Scientist: How does a binder grip a site made largely of loops, where glycines offer little but backbone and lie among aromatic rings and histidines? The target is a CAP domain-containing protein from Streptomycetaceae, and the design is an 81-residue minibinder.

Target sequence: MPSTVTFDAGVDQRMLARLNKHRRELGLREVKFGADQSKAARECVKVNLDGHNFEHCGHEVLQTGGGSPEEIVDGWFWSPGHKQALTYDSSTYAGAAFGTDAEGTVIAAINIDY

Starting binder: KVSLRDAQQANRKVRALSPAEREAFHAFLERFSSVGEITEADGEEFLRRFPELALEGGLSAAEQLKIYFQVYEGDADAMNR

Predicted structure:
């Protein structure tokens, strides 16, 4: 196995639910789970954890560190650039990835269309 | 380019800010459109205003501000590809 990064679909779902809570509060339509977005988010998390980097791969918000999935998403909504990326009214699909490596290091991502 | 070590340090420090300090921090970053605009004087002002955000590792003031900018604002560049 080239990577020891693990994901938890339940945590990913909590991130998407929290995203949609914020979008509803702003009067935006909810986004649906997107398989392409999920794959892209997981791939970006994996390459960054394996390479010990923190770099964007595509259309995603990224975060490292602890906290609940809800706290991570809330943090993105405090950040104007991250909030803008998550709040296009044209977005339809998103995919979250909460990845942990063997040492317990976390990178979380949401990839979203627009 | 941001290392995971530097991003983790930046995240821990931003998470420790009060809500008012966090709002001021994000407003400071909004001054810049790209990492290339950030000067050493900008970094020095940033660290005077937010001394609790100083990063370990022998980084210049500009390098530290650039890390915070890339972690918290650089996503817009990726999203606009």
């Amino acid at each position: 196995m080239p990577s020891t990064v693990t994901f938890d679909a339940g945590v990913d779902q909590r991130m998407l639910a929290r995203l949609n809570k914020h979008r509803r509060e702003l009067g935006l339509r909810e986004v649906k789970f997107g398989a392409d977005q999920s794959k892209a988010a997981r791939e970006c998390v994996k390459v960054n954890l394996d390479g010990h980097n923190f770099e964007h791969c595509g259309h995603e918000v990224l975060q490292t560190g602890g906290g609940s999935p809800e706290e991570i998403v809330d943090g993105w909504f405090w950040s104007p650039g991250h909030k803008q990326a998550l709040t296009y009214d044209s977005s339809t699909y998103a995919g979250a990835a909460f990845g942990t490596d063997a040492e317990g290091t976390v990178i979380a991502a949401i990839n979203i269309d627009y | 380019k941001v290392s995971l070590r530097d991003a983790q340090q930046a995240n821990r420090k931003v998470r420790a800010l009060s809500p008012a300090e966090r709002e001021a921090f994000h407003a400071f970053l909004e001054r810049f459109s790209s990492v290339g605009e950030i000067t050493e004087a900008d970094g020095e002002e940033f660290l005077r205003r937010f001394p609790e955000l100083a990063l370990e590792g022998g980084l210049s003031a500009a390098e530290q501000l650039k890390i915070y900018f890339q972690v918290y604002e650089g996503d817009a560049d990726a999203m606009n590809r």

Colleague: It has to suit both the backbone's polar groups and the flat faces of the rings. Every structure and effect on binding here is computed, not measured.

Scientist: How would you characterise the effect of M79L on binding?

Colleague: Neutral: predicted binding is about the same. In helix 5, the binder's Met79 rests against target His59 and Ala85, whereas leucine meets target His56. One nonpolar contact seems to substitute for another, and the starting design remains the current lead.

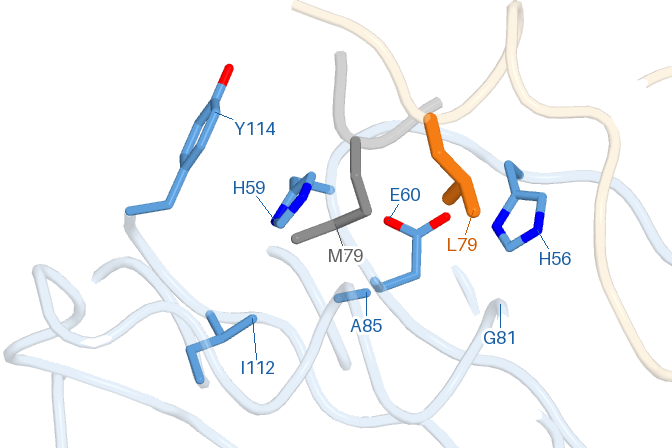
M79L near target His56, His59 and Ala85, with the old side chain gray, the new one orange and target residues blue. Only one of the repeated predictions is pictured each time, with dashes for its possible hydrogen bonds; the text goes by what most predictions agree on, which may be fewer bonds.

Scientist: What happens to affinity with E73L?

Colleague: It is predicted to hold steady. The binder's loop residue Glu73 hydrogen-bonds to the backbone of target Gly81, which leucine only grazes. Binder Val2 gains a backbone hydrogen bond to target Glu55, while binder Arg15 loses its bond to target Gly66. These shifts may offset each other, and Glu73 stays.

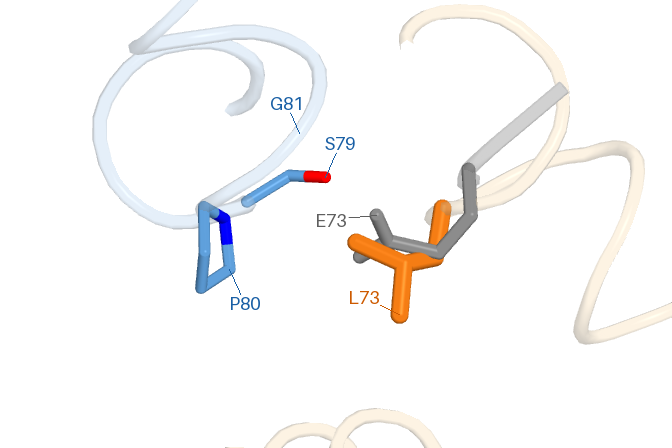
E73L beside target Ser79, Pro80 and Gly81.

Scientist: Does A7G reduce affinity?

Colleague: Yes, predicted affinity decreases. Ala7, in the binder's first helix, sits against target Phe54. The glycine variant cannot be placed reliably, so its contacts are unknown, but removing the methyl group could cost both packing and helix stability.

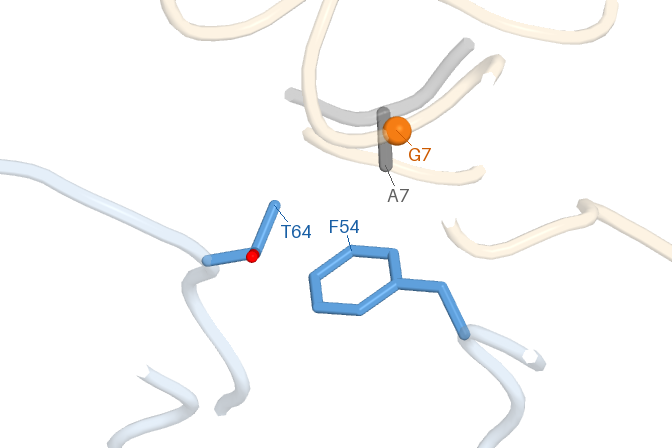
A7G with target Phe54 and Thr64.

Scientist: Does E30R make the binder stick better?

Colleague: No, modelled binding stays roughly where it was. Glutamate and arginine at this helix 2 position both lean on target Pro80, suggesting that the contact is indifferent to charge. The change is not kept.

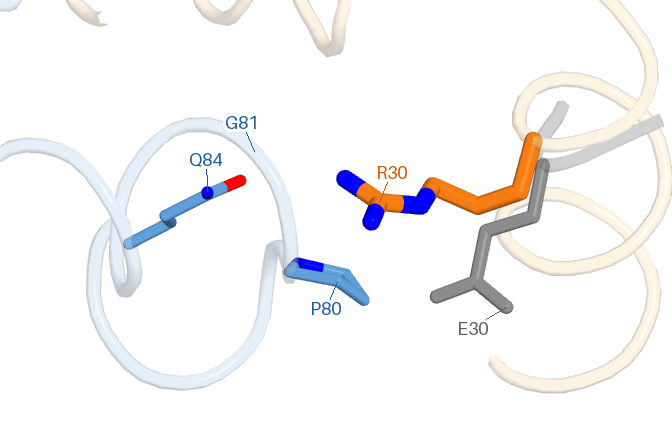
E30R near target Pro80, Gly81 and Gln84.

Scientist: Is N80Y worth making?

Colleague: Not for binding; no real difference is expected. The binder's Asn80, in helix 5, makes a backbone hydrogen bond to target Tyr114. Tyrosine gives that up and only brushes target His56 and Gly58, while binder Met79 gains contact with that histidine, perhaps compensating. Asn80 stays.

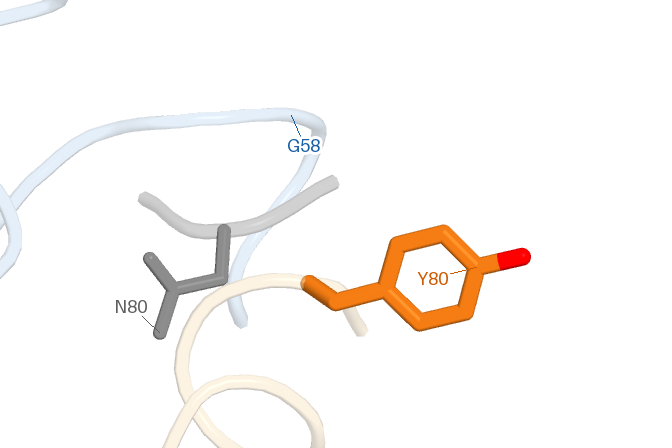
N80Y near target Gly58, with the old binder laid onto the new pose.

Scientist: A7T: good idea or bad idea for binding?

Colleague: Bad idea; predicted binding drops. There is no dependable model of threonine's contacts in this trial. Its branched, polar side chain may fit poorly where the binder's alanine meets target Phe54.

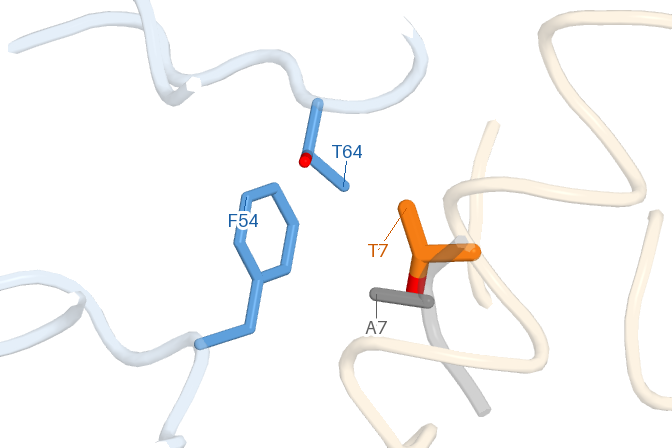
A7T with target Phe54 and Thr64.

Scientist: Characterise the effect of Y72N.

Colleague: Favourable: computed binding improves, and this becomes the current lead. The binder's Tyr72, in helix 4, has a backbone hydrogen bond to target Ser79, whereas asparagine only skims target Ser79, Gly81 and His82. Binder Glu73 gains a backbone bond to target His56, and binder Val71 loses one to target His82. The smaller residue may let the adjoining loop settle, but the contacts do not clearly explain the gain.

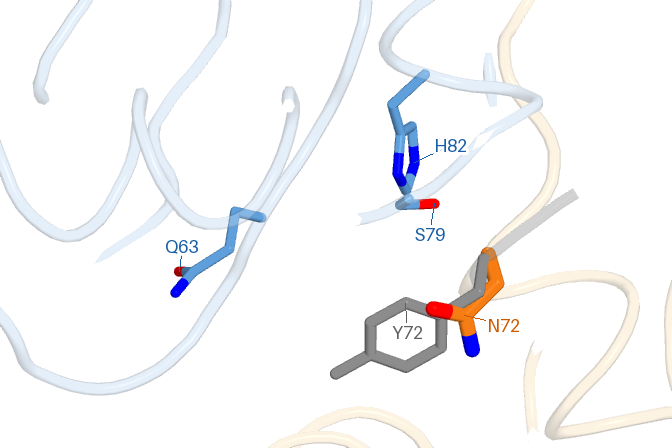
Y72N among target Gln63, Ser79 and His82.

Scientist: What happens to affinity when S3P and N72M are introduced together?

Colleague: Predicted affinity rises, and both join the current lead. In the binder's opening loop, Pro3 keeps serine's faint contact with target His52 and Asn53, though not Phe54. Binder Met72 skims the same residues as asparagine. The gains lie in helix 1: binder Leu4 reaches target Phe54, binder Arg12 lies against target Gly65, and binder Arg15 hydrogen-bonds to that glycine's backbone. Proline might stiffen the approach to the helix, but neither change can be credited alone.

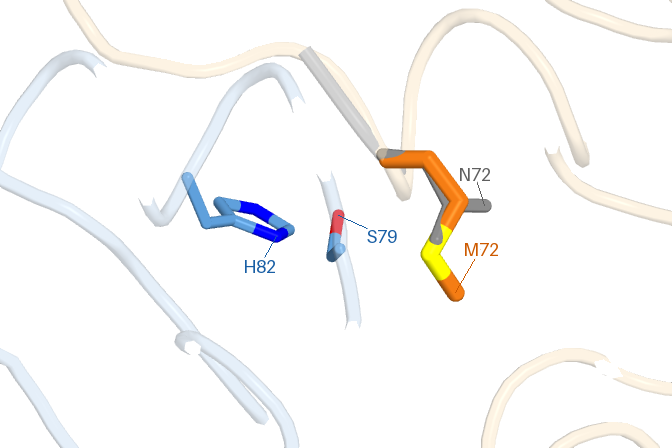
N72M beside target Ser79 and His82.

Scientist: Do R12M and E73N together reduce affinity?

Colleague: Yes, a large decrease is predicted. Binder Met12 has no lasting contact where arginine met target Gly65, and binder Arg15 loses its bond to that glycine. Binder Asn73 preserves the backbone bonds to target His56 and His82, while binder Ala76 and Asp77 gain contacts with target His56 and His59, respectively. A looser helix 1 is a plausible cause, though losing the loop's negative charge could also matter.

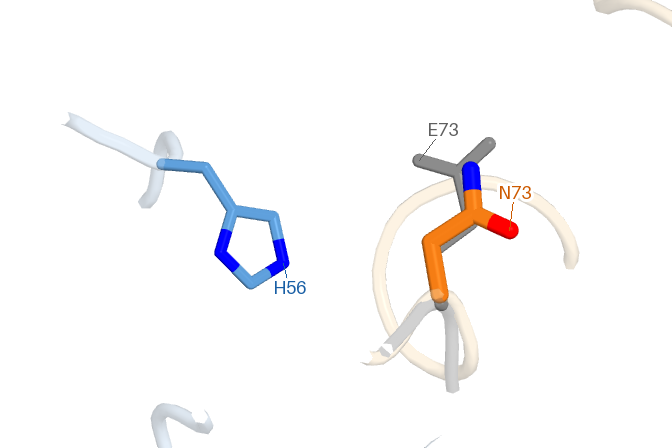
E73N beside target His56.

Scientist: Does A7T make the current lead stick better?

Colleague: No, modelled binding is far worse. Threonine keeps alanine's contact with target Phe54 and adds target Thr64. However, binder Leu4, Arg12 and Val71 part from target Thr105, Gly65 and Phe54, respectively. The extra bulk seems to wedge the surfaces apart, so a local contact comes at a wider cost.

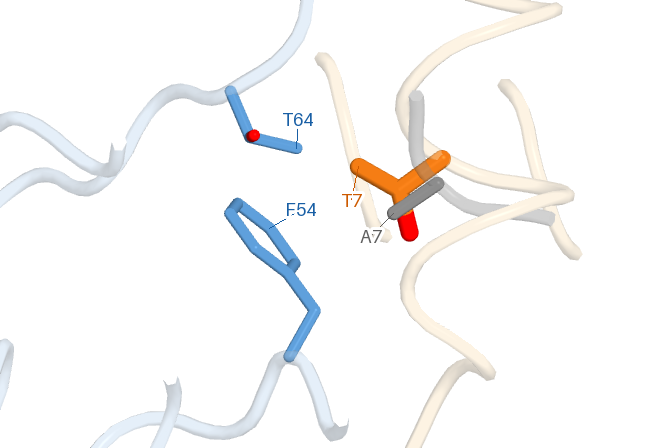
A7T alongside target Phe54 and Thr64.

Scientist: I am thinking about V71I. Worth it?

Colleague: Not for binding, which is expected to stay level. Both side chains reach from helix 4 to target Phe54, and the isoleucine variant restores the backbone bond to target His82. An extra carbon appears tolerable without being useful, so the binder keeps Val71.

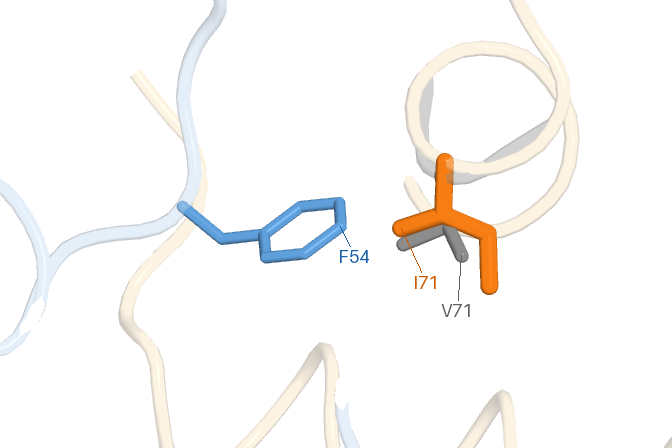
V71I against target Phe54.

Scientist: R15S with A78L: good idea or bad?

Colleague: Bad idea; binding drops in the prediction. Binder Arg15 hydrogen-bonds to the backbone of target Gly65 and Gly66, which serine is probably too short to reach. Binder Leu4 and Arg12 also lose target Thr105 and Gly65, respectively. Neither alanine nor leucine at binder position 78, in helix 5, engages the target consistently. That points toward the arginine's loss without isolating it.

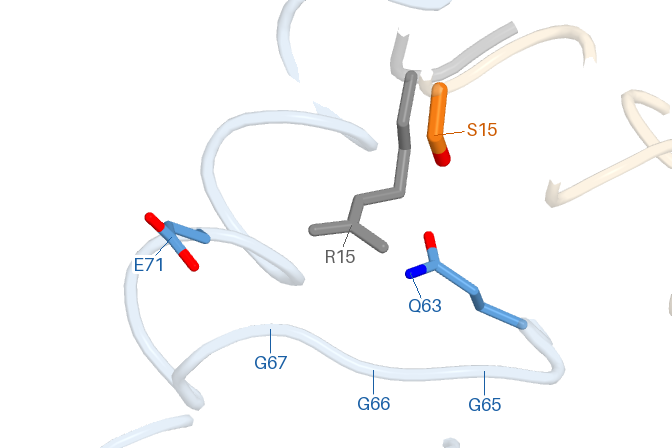
R15S near target Gly65, Gly66, Gly67 and Glu71.

Scientist: How would you characterise K1Y with M72Q?

Colleague: Unfavourable: binding is predicted to suffer. At the binder's tip, Lys1 only grazes target Asn53 and Glu55, while tyrosine rests on the latter. Binder Gln72 replaces methionine's light touch with a hydrogen bond to target Ser79 and packing against target His82. Binder Leu4 loses target Thr105, but otherwise these closer contacts leave the decline unexplained.

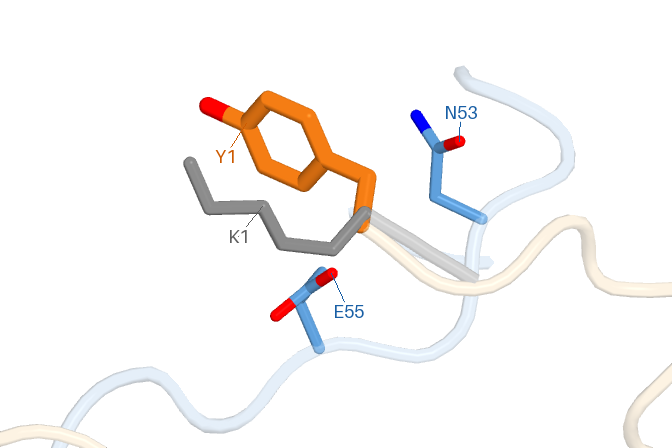
K1Y beside target Asn53 and Glu55.

Scientist: What happens to affinity with N11T and R12A?

Colleague: Computed affinity falls. Binder Asn11 lies against target Thr64 and hydrogen-bonds to its backbone, whereas threonine hardly reaches that residue or target Gln63. Binder Ala12 lacks arginine's contact with target Gly65, and binder Arg15 loses its bond there too. The shorter side chains probably leave helix 1 less able to hold this loop, though their effects cannot be separated.

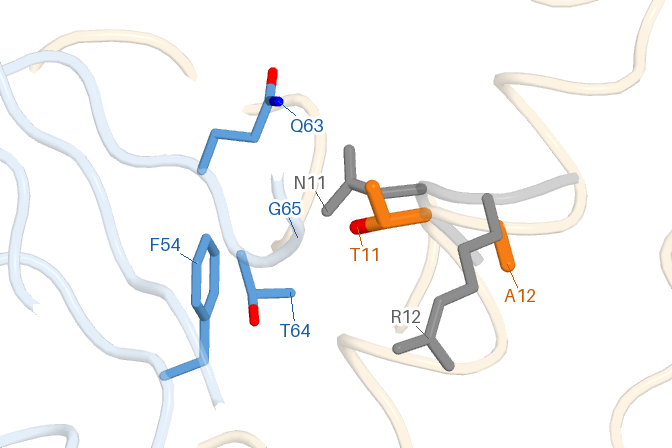
N11T and R12A with target Phe54, Gln63, Thr64 and Gly65.

Scientist: Does V71F reduce affinity?

Colleague: Yes, predicted affinity decreases sharply. Phenylalanine meets target Phe54, as valine does, but binder Leu4 loses target Thr105, and binder Arg12 and Arg15 lose their packing and hydrogen bond at target Gly65. Since isoleucine is tolerated, the ring probably exceeds the available room and displaces helix 1.

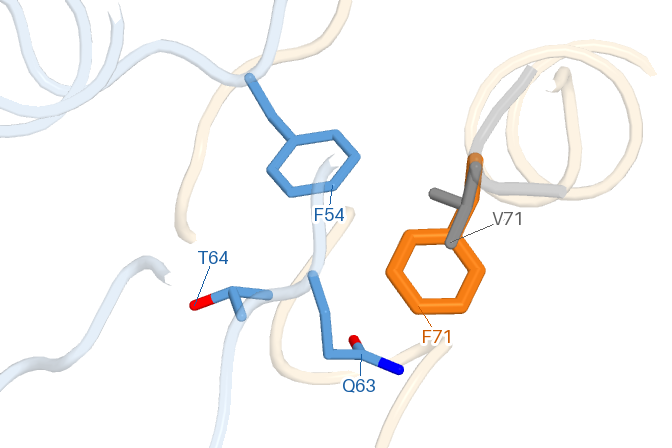
V71F near target Phe54, Gln63 and Thr64.

Scientist: Is D75P worth making?

Colleague: Probably, yes. A gain in binding is predicted, making this the current lead. The binder's loop residue Asp75 rests only on target His59, while proline nestles among target His56, His59, Glu60 and Ala85. Binder Met72 also gains a backbone bond to target Ser79. Proline may help by filling this patch, stiffening the loop and removing a negative charge near the target's glutamate.

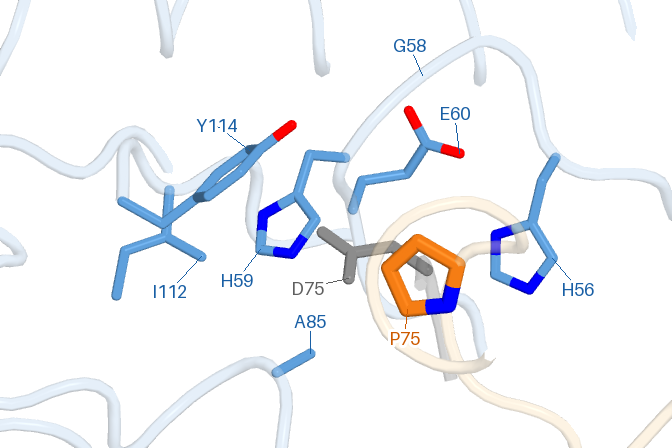
D75P among target His56, His59, Glu60 and Ala85.

Scientist: Which design ranks highest overall?

Colleague: The one carrying S3P, Y72M and D75P, with position 72 passing through asparagine. It is predicted to bind far better than the start, and its interface is modelled with confidence.

Its sequence: KVPLRDAQQANRKVRALSPAEREAFHAFLERFSSVGEITEADGEEFLRRFPELALEGGLSAAEQLKIYFQVMEGPADAMNR

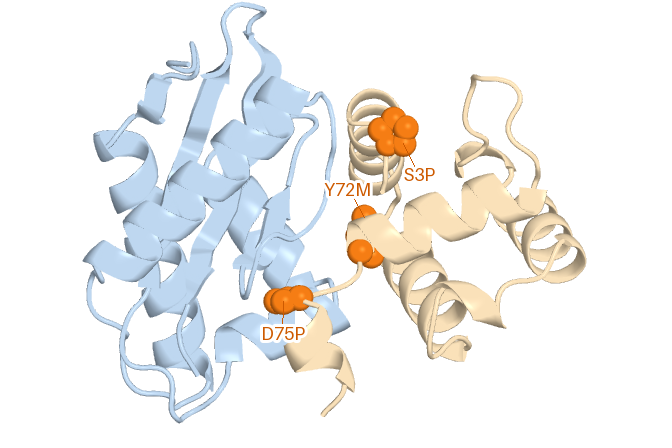
The whole final complex, with the target pale blue, the binder pale orange and side chains that differ from the start as orange spheres.

Scientist: What does this target want from a binder?

Colleague: The predictions favour closely fitted nonpolar groups around target Phe54: leucine at binder position 4, alanine at 7, and valine or isoleucine at 71. Nearby, binder Val2 and Leu4 pair backbone to backbone with target Phe54 and His52.

Along the target loop from Thr64 to Gly66, they favour polar side chains with enough reach, namely binder Asn11, Arg12 and Arg15, though the evidence comes from paired changes. In the top design, that last arginine lies on target Gly66 and forms a salt bridge with target Glu71.

At the target's His56 and His59 patch, proline is preferred to aspartate at binder position 75. Binder positions 72 and 73 contribute backbone hydrogen bonds, with tyrosine less favoured than asparagine at 72. Binder Arg22, His26 and Glu30 cover target Trp78 through Pro80, and the single changes at binder positions 30, 73, 79 and 80 make little predicted difference.

The predictions argue against glycine or threonine at binder position 7, phenylalanine at 71, and trimming the helix 1 side chains that reach the target's glycine-rich loop.